Biochemist: The target is a DUF6957 domain-containing protein from Pseudomonas, possibly just one domain of it. What is its site like?

Structural biologist: It spans helices, strands and loops, mixing hydrophobic patches with charged side chains. Structures and binding outcomes here are all computed by a model, never measured.

Biochemist: The target sequence is: MYCQRLFEWNSKKSKQPTSSSPPLESHALDLEKTQEALIHIAQTRFPNKGFCIVQQWTIVRGIASDADLTKIHVHGHLSLFVFAEKVILDSRGRFDYGNWVRSAMAISFQDGFLFETKNTVYVLAGDGDEKSASLAAILSLYQ

The starting design, a 66-residue minibinder, is: MNDSDDEEDRRFFRALRKNLDSGDPGFLVRFWRRIRASRRRGENYGDFDDWDFDDEFWRLRRALRQ

In silico complex, binder last:
């Protein structure tokens, strides 16, 4: 049922939960370590693909007819896009810190934060949300 | 402002208008305005260019337009 190592792992994720816990500095440290961990995960899971770590992201599901969704799925895609207001790091130097980005159509979306397109893995950091919109309206953003 | 920006706006809002009851179109309007503002400043930071797309994506996009 339980594992003592799991309890120790939870304790090590933050500083020892003892007498003086400084919550604000701990959260800032966790974010920095989270960024380093995200880089490592992207490079390990997708060693032959560039990555782009983003914040303030929105996943948008494209609503379309069954026939159009079938065409998309046959071509190896999901009707799914990510839009982000803030690039943290682009491994290929295409975007600067703080730029906004719009992804190509997804190939896969793994573990709730690894958004894969043909040429890029968007690593979704921090909080975000999900929305739906018509696929035709979404594609009008790609003029 | 130039004529191609006006044409893109008409095209975007026409597509949006046809699909108002699908999901949350307000997000698309906010992001479209950001794209336009960036283009007016001569900034082009979006990943909508050819960096992330291939011929297969463009073929799908055309087929889905009709």
């Amino acid at each position: 049922m339980y594992c003592q190592r799991l309890f120790e792992w939870n304790s090590k994720k933050s500083k020892q939960p003892t007498s003086s816990s400084p919550p604000l500095e701990s959260h800032a440290l966790d974010l920095e370590k989270t960024q380093e961990a995200l880089i490592h995960i992207a490079q390990t899971r997708f060693p032959n693909k560039g990555f782009c770590i983003v914040q303030q992201w929105t996943i948008v599901r494209g609503i379309a007819s069954d026939a159009d969704l079938t065409k998309i799925h046959v071509h190896g895609h999901l009707s799914l896009f990510v839009f982000a207001e803030k690039v943290i790091l682009d491994s290929r130097g295409r975007f600067d810190y703080g730029n906004w980005v719009r992804s190509a159509m997804a190939i896969s979306f793994q573990d709730g934060f690894l958004f894969e397109t043909k040429n890029t893995v968007y690593v979704l950091a921090g909080d975000g949300d999900e929305k739906s919109a018509s696929l035709a309206a979404i594609l009008s953003l790609y003029q | 402002m130039n004529d191609s920006d006006d044409e893109e706006d008409r095209r975007f809002f026409r597509a949006l208008r046809k699909n108002l009851d699908s999901g949350d179109p307000g997000f698309l309007v906010r992001f479209w305005r950001r794209i336009r503002a960036s283009r007016r400043r001569g900034e082009n930071y979006g990943d909508f260019d050819d960096w992330d797309f291939d011929d297969e994506f463009w073929r799908l996009r055309r087929a889905l337009r009709q």

What does A15→V/L64→F do in the first trial?

Structural biologist: It is predicted to bind better and becomes the parent sequence. In binder helix 1, V15 rests on target A136 and S140, where alanine hardly reached. In helix 3, F64 trades target D68 and I72 for A136 and L139, keeping L135. Both larger side chains plausibly cover this hydrophobic patch better, though neither is tested alone.

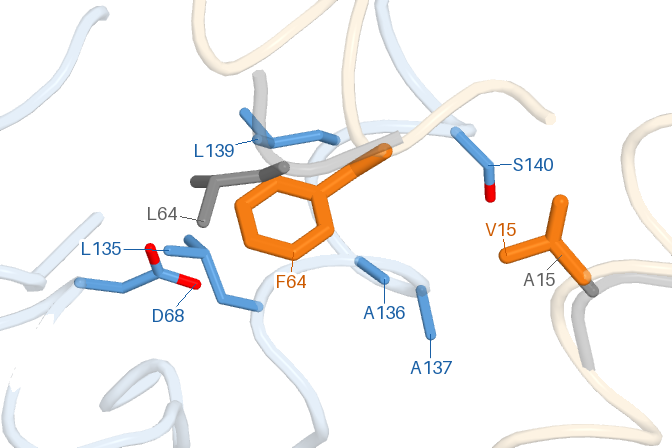
L64→F/A15→V near target L135, A136, L139 and S140, with old side chains gray, new ones orange and target residues blue. Only one of the repeated predictions is pictured each time, with dashes for its possible hydrogen bonds; the text goes by what most predictions agree on, which may be fewer bonds.

Biochemist: What about E8→L/F12→Y in helix 1?

Structural biologist: Predicted binding is weaker, so the parent sequence stays. Position 8 loses its backbone hydrogen bond to target Q143, and Y12 keeps target L141 but leaves S140. The added hydroxyl may suit this spot poorly.

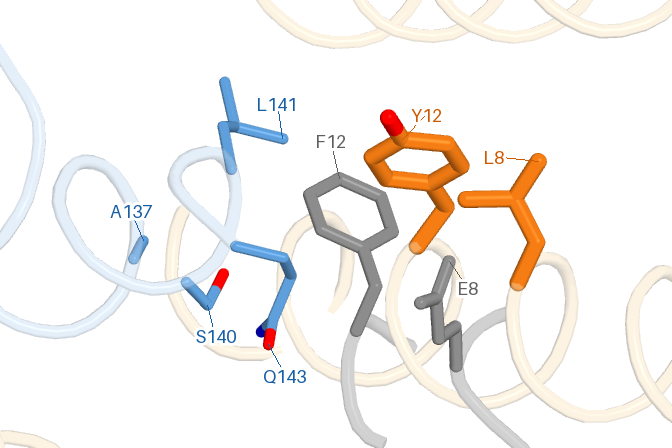
F12→Y/E8→L near target S140, L141 and Q143.

Biochemist: And F12→L/F53→Y?

Structural biologist: It is predicted to bind far worse and is dropped. Binder F12 lay against target S140 and L141, and loop residue F53 against target A104. The variant has no reliable placement, so contacts cannot tell us why.

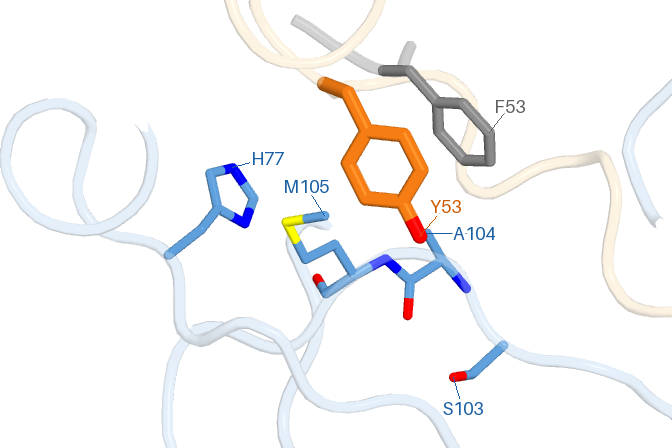
F53→Y, laid onto the earlier pose, near target A104 and M105.

Biochemist: How does F12→L/D47→N/D52→P/L60→V fare?

Structural biologist: This is predicted to diminish binding and is discarded. L12 leaves target S140 and L141 for Q143. Loop residue N47 exchanges a salt bridge with target R102 for a backbone hydrogen bond and contact with F95. P52 makes no lasting contact, and V60 still meets target I72. Losing the ring or the charge could each matter.

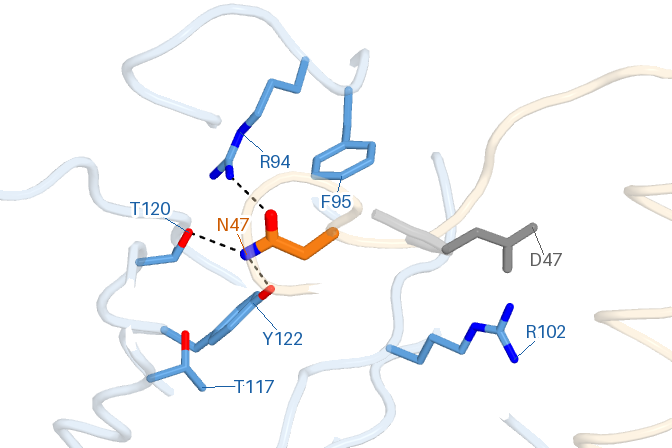
D47→N near target F95 and R102.

Biochemist: What follows from D24→Q/L28→M?

Structural biologist: Predicted binding is about the same, so neither is kept. Loop residue Q24 touches target K131 and A133 but loses the salt bridge to K131 and backbone bond to S132. In helix 2, M28 shifts from target A133 to L141, retaining A137 and I138, which may compensate.

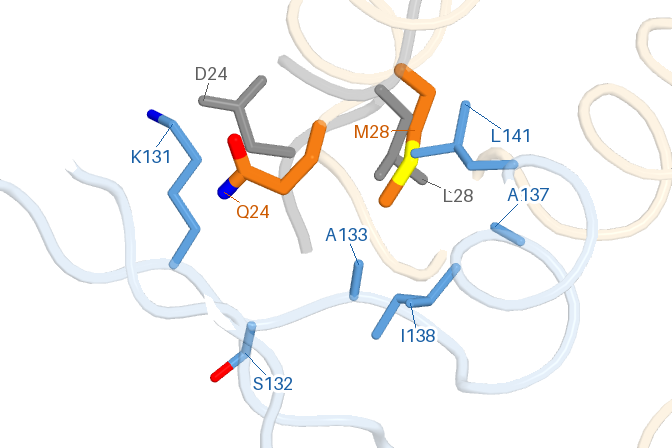
L28→M/D24→Q near target K131, S132, I138 and L141.

Biochemist: And G23→Y/F27→L?

Structural biologist: The prediction hardly moves, and the parent sequence stands. Y23 gives the loop a ring against target I63, A133 and S134, while L27 in helix 2 gives up target T58, V60 and F83. Gain and loss may cancel.

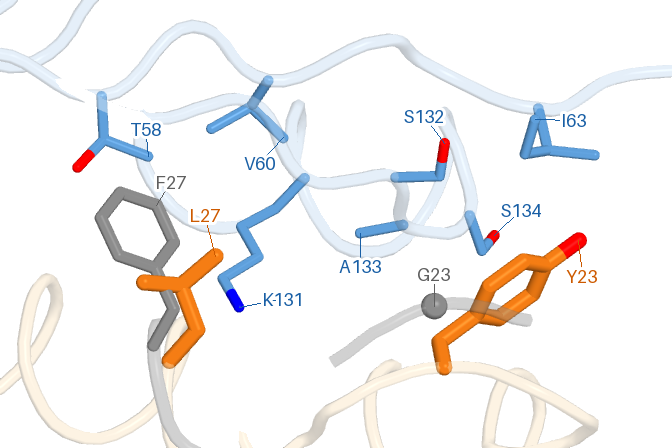
F27→L/G23→Y near target T58, V60, I63 and S134.

Biochemist: What does D50→N do alone?

Structural biologist: It is predicted to boost binding and is carried forward. Loop residue D50 touched target A104 and hydrogen-bonded to T117 and N119, whereas N50 holds no contact. Elsewhere, binder R11, F27 and F31 gain packing. Removing a charge may let the acidic loop resettle, but the contacts give no clear explanation.

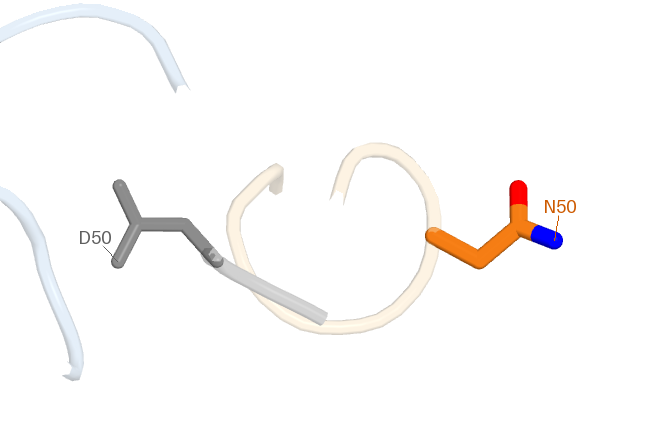
D50→N, with no target residue close enough to draw.

Biochemist: And Y45→N, in the same loop?

Structural biologist: That is predicted to bind worse and is left behind. Y45 lay against target W100 and R102, with a backbone bond to R102, while N45 reaches only N99. In this pose, the ring seems to help seat the loop.

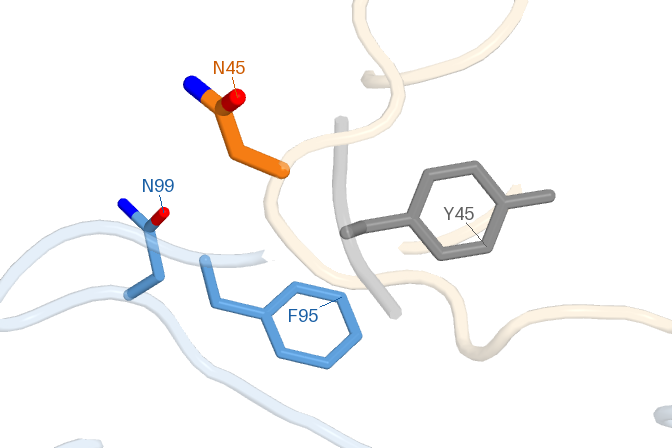
Y45→N near target F95 and N99.

Biochemist: What about S22→L/F31→V/D52→E/F53→Y?

Structural biologist: Predicted binding is stronger, making this the parent sequence. Loop residue L22 adds target I63 to its S134 contact, a plausible hydrophobic gain. In helix 2, V31 keeps target F83 and L141 but loses T58. Position 52 loses its hydrogen bond to target N119, and 53 its packing on A104, M105 and Y142. No single substitution can take the credit.

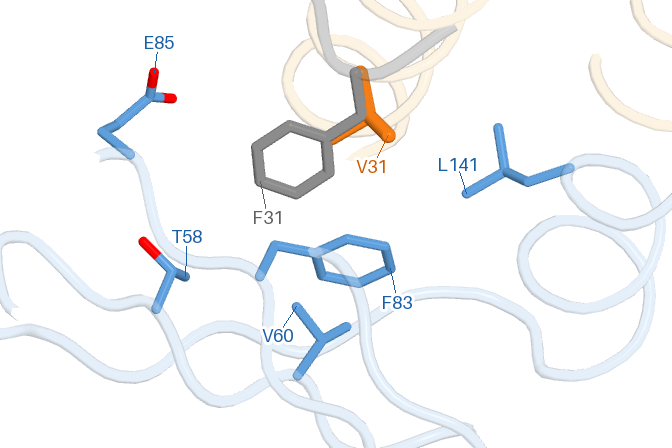
F31→V near target T58, F83 and L141.

Biochemist: How does R30→E/G46→D/F57→L/R61→V compare?

Structural biologist: It is predicted to bind about as well and is not adopted. E30 removes a like-charge pairing with target K131, and D46 forms a salt bridge with target R102. In helix 3, however, L57 leaves target L139 and Y142, and V61 cannot make arginine's hydrogen bonds to their backbone. Better charge matching may offset those losses.

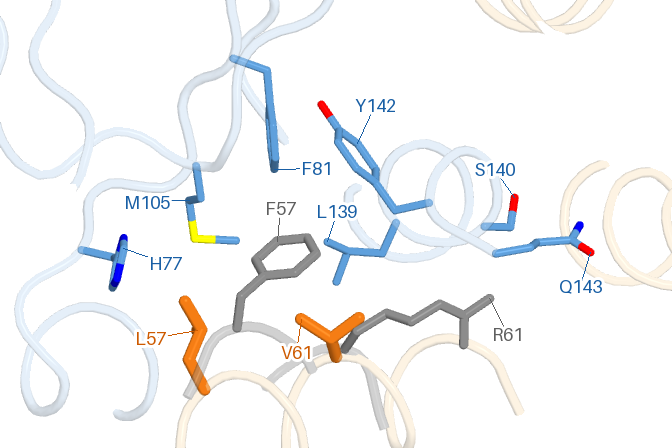
F57→L/R61→V near target M105, L139 and Y142.

Biochemist: And F48→A/F57→A?

Structural biologist: Predicted binding changes little, and the parent sequence remains. In the loop, A48 keeps target Y142 but loses R102, while A57 gives up target M105, L139 and Y142. Despite their contacts, both rings appear dispensable.

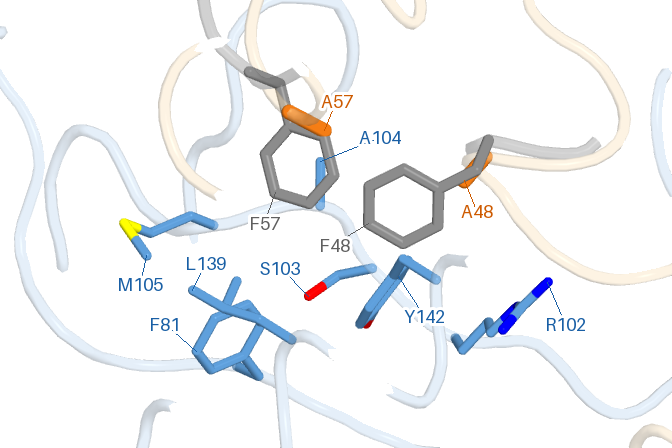
F48→A/F57→A near target R102, M105, L139 and Y142.

Biochemist: What happens with E8→L/Y45→N?

Structural biologist: The prediction is level, so neither is retained. L8 loses the backbone bond to target Q143, and N45 touches target W100 as tyrosine did. By now Y45 has no R102 bond to lose, which may explain the difference from Y45→N alone.

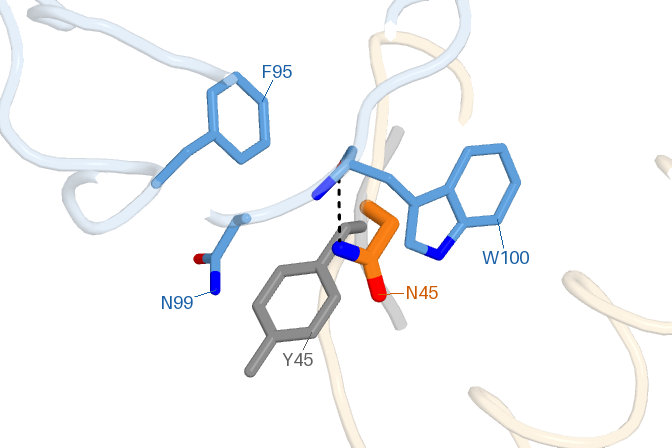
Y45→N near target N99 and W100.

Biochemist: And V31→I/E52→D?

Structural biologist: Predicted binding is similar, leaving the parent sequence in place. I31 meets target F83 and L141 just as valine does, so the extra carbon seems to add little. D52 touches target K118, where E52 had no stable partner.

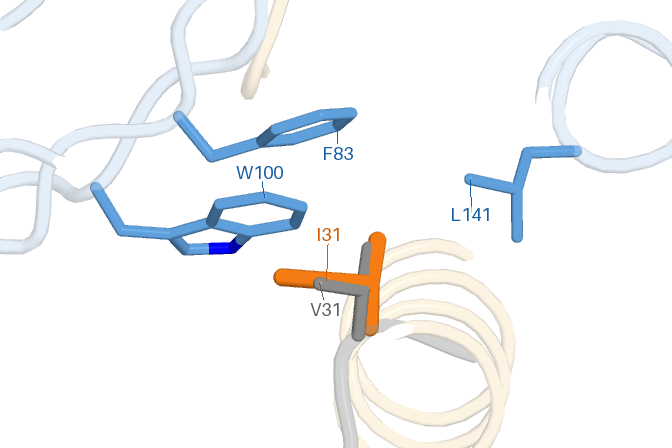
V31→I near target F83 and L141.

Biochemist: What does R11→L/F12→Y/N19→T/F27→L give?

Structural biologist: It is predicted to bind far worse and is set aside, with no dependable pose to inspect. Binder R11 and N19 hydrogen-bonded to target Q143 and S134, F12 met S140 and L141, and F27 covered T58, V60, F83 and K131. Disturbing them together may loosen both helices 1 and 2.

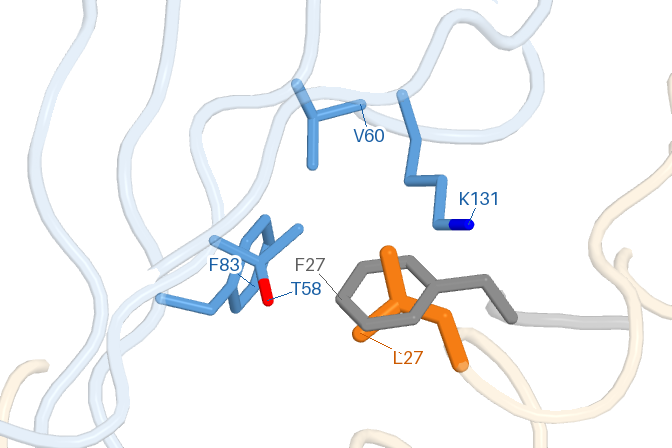
F27→L near target T58, V60, F83 and K131.

Biochemist: And D49→R in the loop?

Structural biologist: Predicted binding is essentially unchanged, so it is not kept. D49 had no regular partner, and R49 only grazes target Q143. Binder E52 gains a hydrogen bond to target T117 while D47 loses one to T120, suggesting an even exchange.

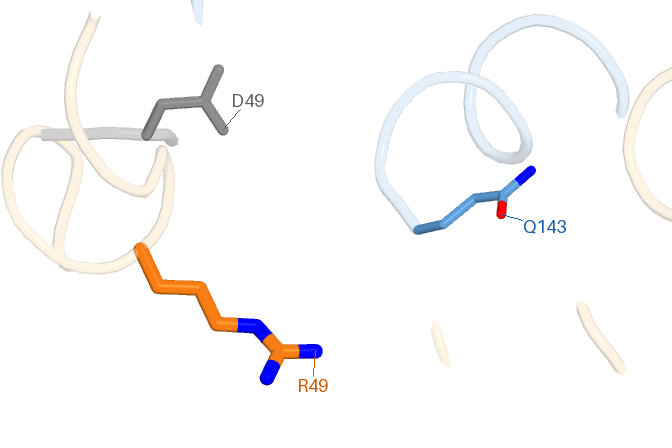
D49→R near target Q143.

Biochemist: What about D49→R/R65→L?

Structural biologist: The pair is predicted to bind better and is carried forward. R49 stays off the target. Just past helix 3, L65 settles on target A136, L139 and S140, where arginine made no lasting contact. Since D49→R alone changed little, leucine on this hydrophobic patch is the likely cause.

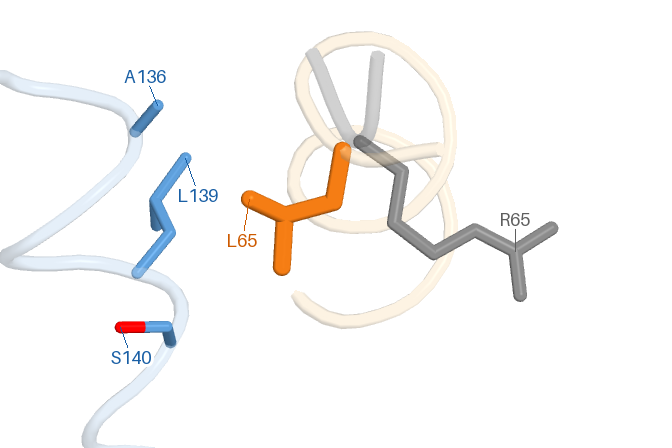
R65→L near target A136, L139 and S140.

Biochemist: Which design is best overall?

Structural biologist: That one, which is predicted to bind far better than the start, with a confidently modelled interface. It carries A15→V/S22→L/F31→V/D49→R/D50→N/D52→E/F53→Y/L64→F/R65→L.

Its sequence is: MNDSDDEEDRRFFRVLRKNLDLGDPGFLVRVWRRIRASRRRGENYGDFRNWEYDDEFWRLRRAFLQ

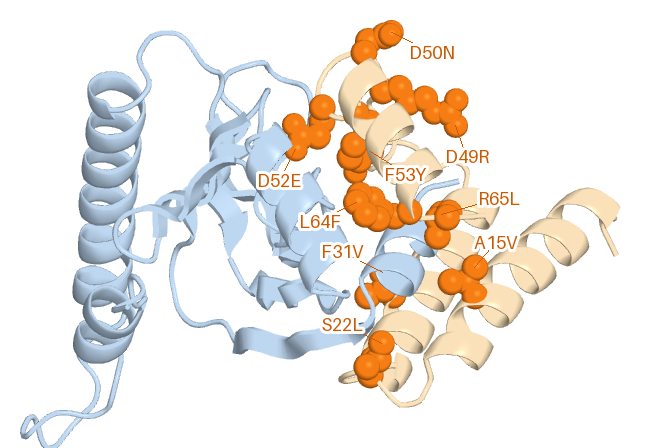
The final complex, with the target pale blue, the binder pale orange and side chains that differ from the start as orange spheres.

Biochemist: So what does this target want from a binder?

Structural biologist: The predictions favor hydrophobic cover of the target helix from A136 to L141, supplied by binder F12, V15, L28, F64 and L65. They also favor leucine at 22 against target I63, while valine or isoleucine suffices at 31 against F83. Around that core, binder R11, N19 and R61 hydrogen-bond to target Q143, S134 and the backbone of L139 and Y142, and D24 pairs with target K131, though the bonds from 24 and 61 look replaceable.

In the long binder loop, the predictions prefer asparagine to aspartate at 50, and tyrosine is the safer choice at 45. The rings at 48 and 57 seem optional. Above all, they argue against replacing F12: every trial that does so has weaker predicted binding, although each includes other substitutions.